Scientist: The target is a Peptidase S24/S26A/S26B/S26C domain-containing protein.

Its sequence is: MQNAIAINQPIKTSQMLFGSDNINDFGNRVQSCRMEGDSMQPTIEPCEVVAFVDCGGRALTSGIYVYTMDAFGRPCLFIKRIEPLADGSLKIISDNHHYETFTLNTDELKDIKIHGRVVASLAVRRFV

The starting minibinder is: FSKETEEAIENQENLYINENGTVYIHDDHGDLLGSFPADASDFEAVPNQVEPFKDEKGQLVIGPKIRPKPPKIRKKIKKKMIKAIREYLASQ

Backbone model:
């Protein structure tokens, strides 16, 4: 039975723009979110839509990840380049050098939730 | 002060606030220059800009970016920034 309600799901924006073939190349359920800030410029521009796949809640390899931390009574979403270190800590890197690189130690990692590894982004060009 | 520090003081563009009302001052390269307590009503949030960083004690902060509300308080904020930056430099 086809789920007619699923046709109107908001995640469909990334699937509609990238096409199902691009997303299906990874063989996983793909989720999407919007890049809100400029911290990953020029790799990911503000307002781009990023596609990410499940990574088991862990950043085991270097790459770009989506994660959240609770603050101000709500989850705050970040998209950053992450480099795992031998001691189990994670080096958090903003591709925009205006933002300083820092390390999350293993105690601090208890406070984050890793939602997935970024596999694609959609640049949105606006024509006035 | 360095050119980067003078620009940070004058422009007041790289300010972030934590849940406790501490305002953190960064330069254009993301380096922490200091912090000061503030009345949140003196500031407005920059939409959609929240960043994680480490404070002067090495503690993780999640901070919305803020800017001073209309110009009449910019001198007040500038004085607080200069004091905070001098105190931070003295503690290094």
């Amino acid at each position: 039975m086809q789920n007619a309600i699923a046709i109107n799901q908001p995640i469909k924006t990334s699937q509609m723009l990238f096409g199902s073939d691009n997303i299906n190349d990874f063989g996983n359920r793909v989720q999407s979110c919007r890049m809100e800030g400029d911290s990953m410029q020029p790799t990911i521009e503000p307002c781009e839509v990023v596609a990410f796949v499940d990574c088991g809640g862990r950043a085991l390899t270097s790459g770009i990840y989506v994660y959240t931390m609770d603050a101000f009574g709500r989850p705050c979403l970040f998209i950053k380049r992450i480099e795992p270190l031998a001691d189990g800590s994670l080096k958090i890197i903003s591709d925009n050098h205006h933002y300083e690189t820092f390390t999350l130690n293993t105690d601090e990692l208890k406070d984050i939730k890793i939602h997935g590894r970024v596999v694609a982004s959609l640049a949105v060009r606006r024509f006035v | 002060f360095s050119k980067e520090t003078e620009e940070a003081i004058e422009n007041q563009e790289n300010l972030y606030i934590n849940e406790n009302g501490t305002v953190y001052i960064h330069d254009d390269h993301g380096d922490l220059l200091g912090s000061f307590p503030a009345d949140a009503s003196d500031f407005e949030a920059v939409p959609n800009q929240v960043e994680p960083f480490k404070d002067e004690k090495g503690q993780l902060v999640i901070g919305p970016k803020i800017r001073p509300k209309p110009p009449k308080i910019r001198k007040k904020i500038k004085k607080k920034m200069i004091k905070a930056i001098r105190e931070y430099l003295a503690s290094q």

All structures and binding outcomes here are computed by a model rather than measured.

The first mutant is E51Q/L60I. What do the original residues touch?

Colleague: Binder Glu51 forms a salt bridge with target Lys80 and rests against Tyr99, while binder Leu60 sits among target Met69, Phe102 and Leu104. The pair is predicted to weaken binding greatly, so the start remains the running best. The mutant cannot be placed reliably on the target. Either the lost charge or the altered branching in a hydrophobic patch could be responsible.

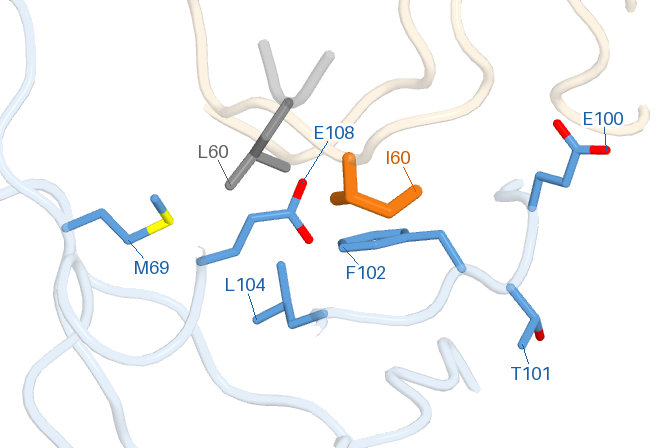
L60I is overlaid on the earlier design's pose near target Met69, Phe102 and Leu104, with the old side chain gray, the new one orange and target residues blue. These views use one predicted model apiece and draw its polar contacts as dashes; the description keeps to bonds found in a majority of the models.

Scientist: What about V50I?

Colleague: Binder Val50 lies on a strand, against target Phe78. The modelled interface improves greatly, and this becomes the running best. Ile50 now meets target Cys76 instead, so its extra carbon may reach hydrophobic surface that valine cannot.

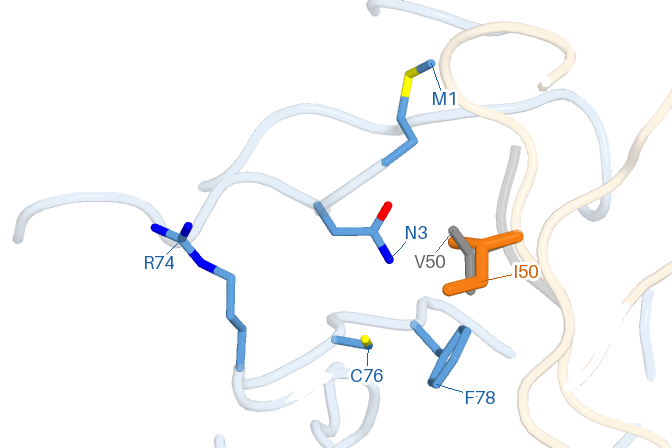
V50I is shown with target Arg74, Cys76 and Phe78.

Scientist: With Ile50 in place, how does K54V fare?

Colleague: Binder Lys54, on the same strand, lies along target Phe102, hydrogen-bonds to the Thr103 backbone and forms a salt bridge with Glu108. The mutant comes out far behind in the prediction and is dropped. No dependable bound arrangement emerges, probably because short, uncharged valine cannot supply those polar interactions.

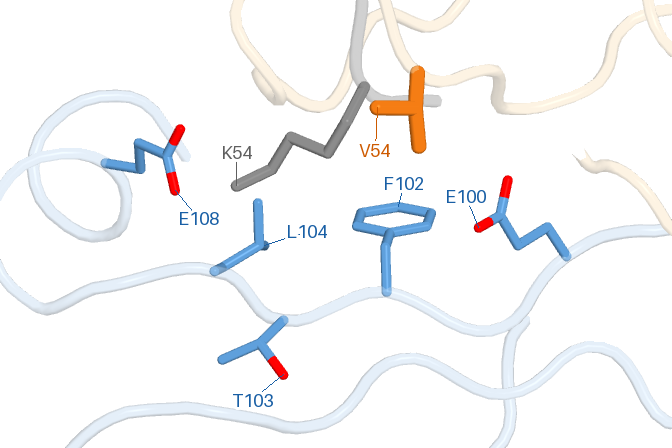
K54V is overlaid on the earlier design's pose beside target Phe102, Thr103 and Glu108.

Scientist: And E19K/T22I?

Colleague: Glu19, in a binder loop, leans on target Phe72 and hydrogen-bonds to its backbone. Binder Thr22 is a strand residue with no lasting target contact. The predicted effect is strongly negative, so neither replacement stays. The binder's placement becomes uncertain. Lysine's side chain cannot accept a hydrogen bond as glutamate's can, which may matter, though T22I could also contribute.

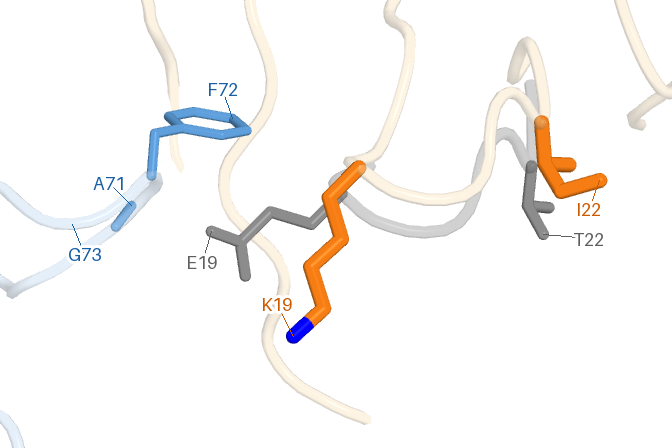
E19K/T22I is shown with target Ala71, Phe72 and Gly73.

Scientist: What happens with P64Q?

Colleague: Binder Pro64 sits in a strand and touches target Phe72. The replacement is predicted to strengthen binding and joins the running best. Gln64 still touches Phe72, and binder Ile50 gains contact with target Phe78. Meanwhile, binder Asn14 loses its hydrogen bond to target His98, and binder Ile62 loses contact with target Cys76. Removing proline's backbone constraint may let the strand settle differently, with glutamine's long side chain suiting the neighbouring ring.

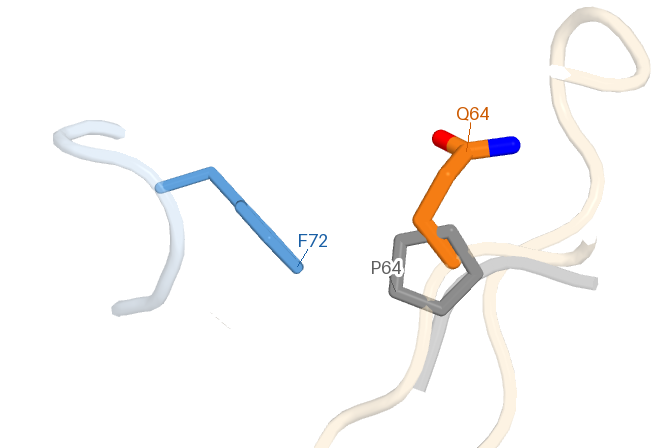
P64Q is shown beside target Phe72.

Scientist: What does Q64V do at that same position?

Colleague: It exchanges the glutamine lying against target Phe72 for a short, branched residue. The modelled interface deteriorates, and Gln64 stays. Valine also touches Phe72, so the contacts alone don't explain the difference.

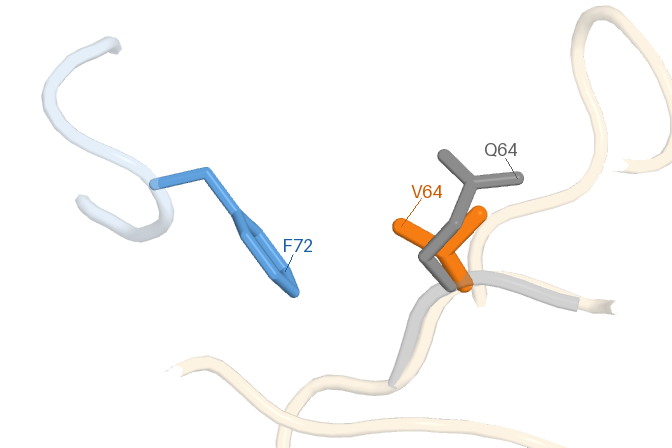
Q64V is shown next to target Phe72.

Scientist: How about P52Y?

Colleague: Binder Pro52 is a strand residue nestled among target Phe78, Lys80 and Phe102. Tyrosine is predicted to weaken binding sharply and is not kept. There is no trustworthy model of the bound mutant. A likely reason is that a site fitting proline's compact ring cannot accommodate a large aromatic group.

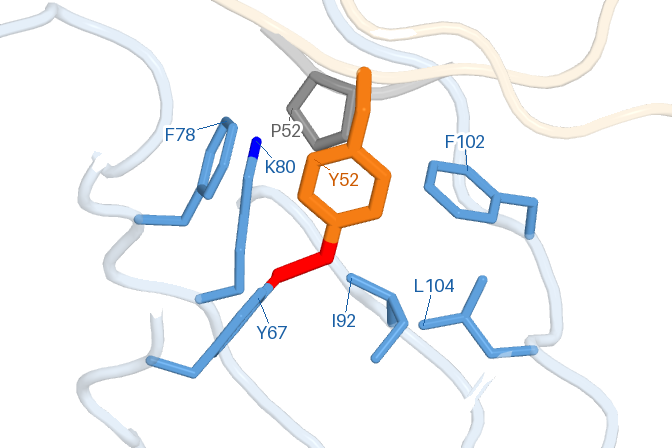
P52Y is shown among target Tyr67, Phe78, Lys80 and Phe102.

Scientist: What does D28N change?

Colleague: Binder Asp28, in a loop, only grazes target His98. The prediction is essentially unchanged, and the running best keeps aspartate. Asn28 brushes target His97 and His98, and the charge at this peripheral position seems to matter little.

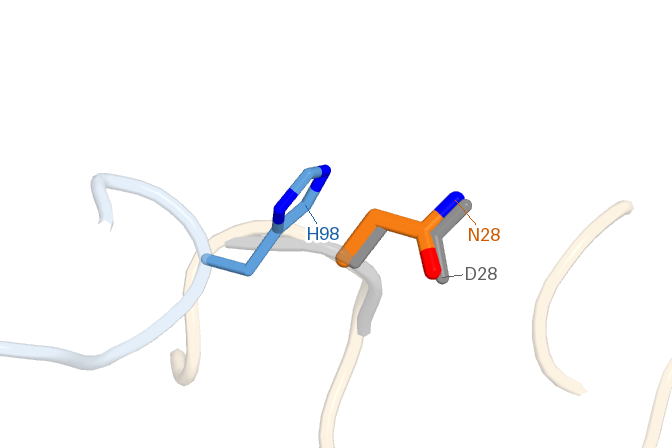
D28N is shown near target His98.

Scientist: What about E19K/Q64E?

Colleague: In the running best, binder Glu19 contacts target Ala71 and Phe72 and hydrogen-bonds to the Phe72 backbone. Binder Gln64 also meets Phe72. This mutant comes out behind in the prediction and is set aside. Both new residues touch Phe72, but Lys19 lacks the hydrogen bond and the Ala71 contact. That fits a role for glutamate at position 19, although the effect of Q64E can't be separated out.

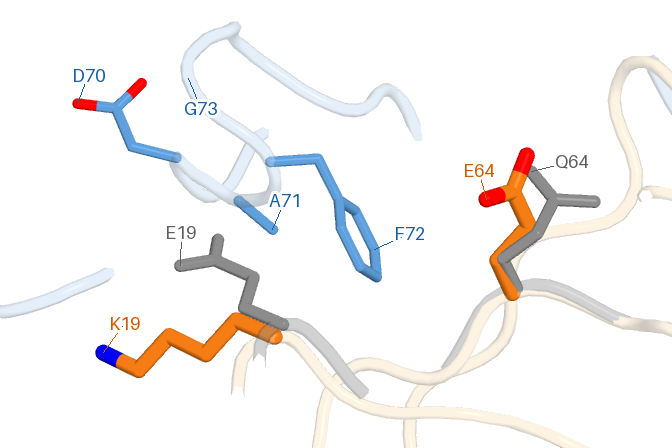
E19K/Q64E is shown with target Asp70, Ala71, Phe72 and Gly73.

Scientist: And I62V/P70T?

Colleague: Binder Ile62 projects from a strand onto target Met69, Ala71 and Phe78, while binder Pro70 lies in a loop without persistent target contact. The predicted effect is positive, and both replacements enter the running best. Val62 keeps the same partners, and Thr70 makes no regular contact either. A smaller hydrophobic residue might fit more comfortably, or the loop might benefit from losing proline, but neither replacement can take the credit alone.

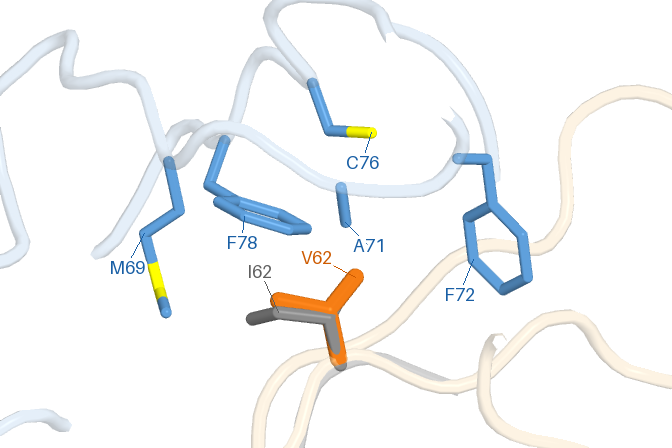
I62V is shown against target Met69, Ala71 and Phe78.

Scientist: How does E19D/L60D compare with that?

Colleague: Binder Glu19 still meets target Ala71 and Phe72, with its hydrogen bond intact, and binder Leu60 covers target Met69, Phe102 and Leu104. The modelled interface deteriorates severely, so both originals stay. The mutant has no reliable position on the target. Burying aspartate's charge in a hydrophobic patch is probably costly, and the shorter side chain at position 19 may also fall short of the target backbone.

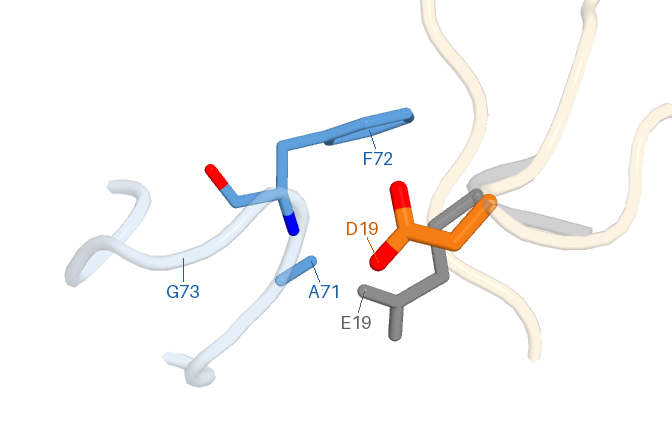
E19D is overlaid on the earlier design's pose near target Ala71, Phe72 and Gly73.

Scientist: What comes of I17V?

Colleague: Ile17, in the binder's first strand, has only glancing contact with target Phe72. The mutant comes out far behind in the prediction, and isoleucine is retained. Val17 has the same marginal contact, so the interface offers no explanation. The missing methyl group might matter for the binder's own packing, but that is conjecture.

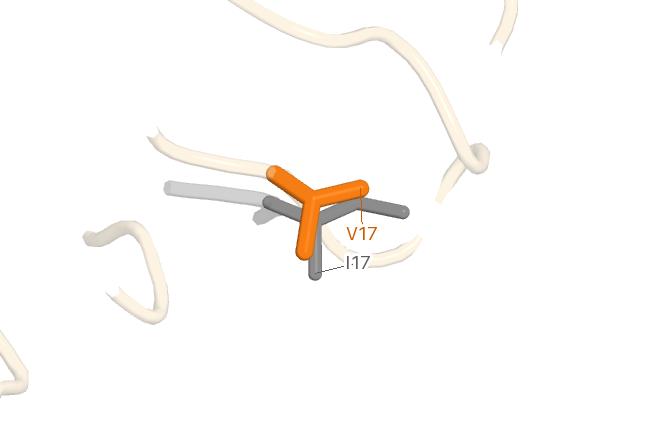
I17V is shown with no target residue close enough to be drawn.

Scientist: What about D28E/E51W?

Colleague: Binder Asp28 skims target His98, and binder Glu51 pairs with target Lys80 while lying against Tyr99. Together the replacements are predicted to weaken binding greatly, and they are discarded. Glu28 gains a hydrogen bond to His98 through its backbone. Trp51 keeps the Tyr99 contact but loses the salt bridge. Both mutants that remove the charge at position 51 fare badly, which suggests the bridge matters, though each carries another replacement.

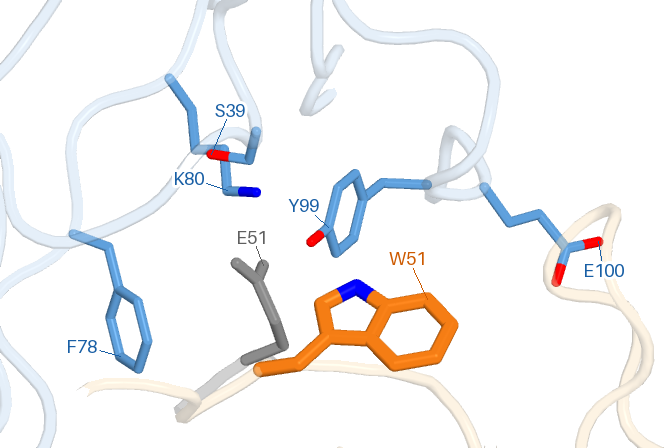
E51W is shown with target Phe78, Lys80 and Tyr99.

Scientist: And N18M?

Colleague: Binder Asn18, in the first strand, sits at the fringe of target Phe72. The predicted effect is negative, so the running best stands. Met18 hardly reaches Phe72 either, and the contacts leave the cause open.

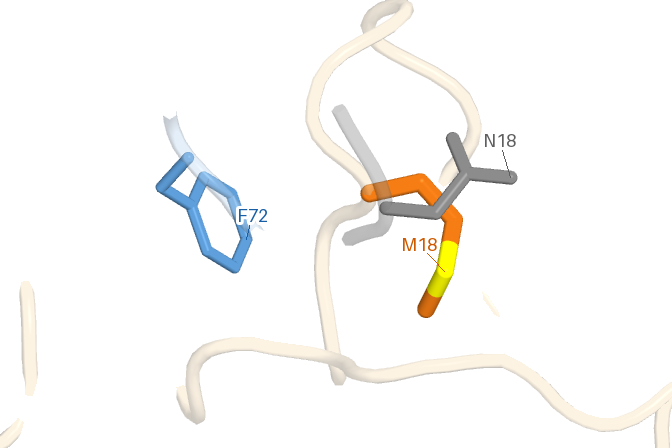
N18M is shown near target Phe72.

Scientist: How does N48D/P52I do?

Colleague: Binder Asn48, in a loop, rests on target Glu36, and binder Pro52 touches target Phe78, Lys80 and Phe102. The modelled interface deteriorates greatly, and neither replacement is carried forward. Asp48 gains a salt bridge with target Arg34 but stays against the similarly charged Glu36. Ile52 keeps the phenylalanines and loses Lys80, while binder Asn14 regains its hydrogen bond to target His98. Charge repulsion, a poorer fit at position 52, or both may outweigh the gains.

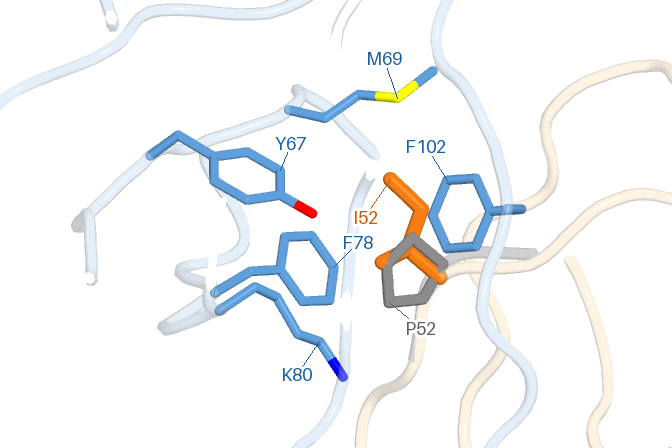
P52I is shown among target Phe78, Lys80 and Phe102.

Scientist: What about P52Q by itself?

Colleague: This replaces the same proline between target Phe78, Lys80 and Phe102. The predicted effect is strongly negative, and proline stays. Gln52 hydrogen-bonds to target Tyr67 and touches the phenylalanines but not Lys80. Binder Leu60 also picks up contact with target Glu108. The added hydrogen bond apparently can't make up for proline's shape and rigidity.

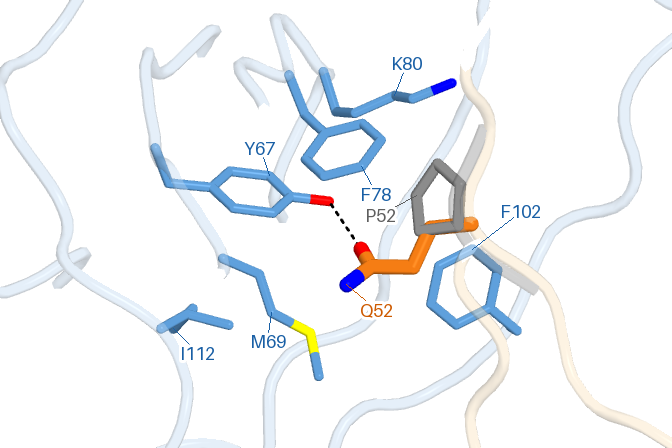
P52Q is shown with target Tyr67, Phe78, Lys80 and Phe102.

Scientist: And P52M/K54R?

Colleague: Binder Pro52 has those same partners, and binder Lys54 engages target Phe102, the Thr103 backbone and Glu108. The pair is predicted to weaken binding and is not adopted. Met52 spreads over target Tyr67, Met69, Phe78 and Phe102, again without Lys80. Arg54 preserves the hydrogen bond and salt bridge but leaves Phe102. Either loss could matter, and touching more hydrophobic residues need not mean a better fit.

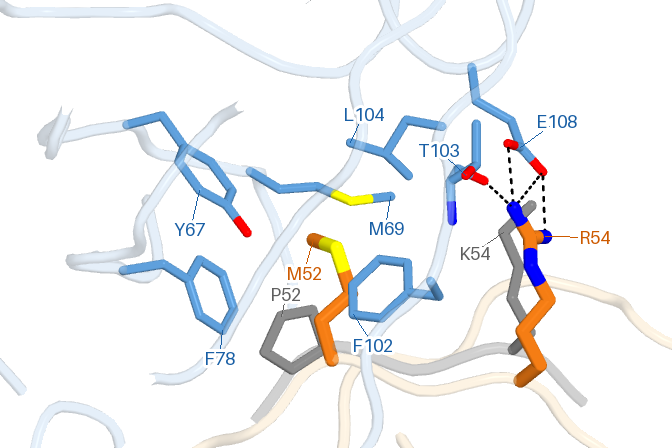
P52M/K54R is shown with target Tyr67, Met69, Phe78, Phe102, Thr103 and Glu108.

Scientist: What happens with L32Q?

Colleague: Binder Leu32, in a loop, makes only faint contact with target Glu100. The mutant comes out about level in the prediction, so leucine remains. Gln32 is similarly peripheral. Elsewhere, binder Ile50 trades target Phe78 for Phe72, and binder Gly30 loses its backbone hydrogen bond with target His98, which suggests some tolerance in those contacts.

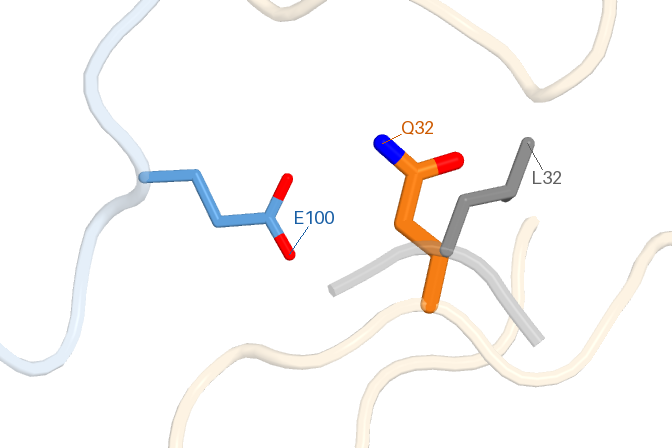
L32Q is shown near target Glu100.

Scientist: Which design ranks best overall?

Colleague: The one carrying V50I/I62V/P64Q/P70T. It comes out far ahead of the start in the prediction, and its interface is modelled with confidence.

Its sequence is: FSKETEEAIENQENLYINENGTVYIHDDHGDLLGSFPADASDFEAVPNQIEPFKDEKGQLVVGQKIRPKTPKIRKKIKKKMIKAIREYLASQ

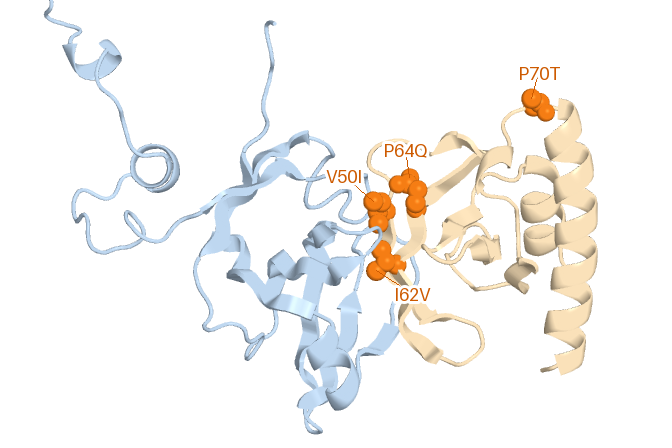
The whole final complex is shown with the target pale blue, the binder pale orange and the side chains that differ from the start as orange spheres.

Scientist: So what does this target want from a binder?

Colleague: The predictions favor two binder strands that lay well-fitted hydrophobic side chains on the target. Ile50 meets target Cys76 and Phe78, compact Pro52 fits among Phe78, Lys80 and Phe102, and Leu60 covers Met69, Phe102 and Leu104. Binder Val62 sits on target Met69, Ala71 and Phe78, although its advantage appears only together with Thr70.

Around that patch, they favor long polar side chains on the binder: Glu51 for target Lys80, Lys54 for target Glu108 and the Thr103 backbone, Glu19 for the backbone of target Phe72, and Gln64 against that same residue. The evidence for Glu19, Glu51 and Leu60 comes from paired replacements, so it is less direct. Binder Ile17 and Asn18 are preferred to the alternatives tried despite their slight contact, while positions 28 and 32 tolerate asparagine and glutamine respectively.

The predictions argue against replacing binder Pro52 or shortening positions 54 and 64 to valine, and probably against removing the charge at 51 or introducing one at 60. They favor keeping the existing fit over gaining a new hydrogen bond or salt bridge at its expense.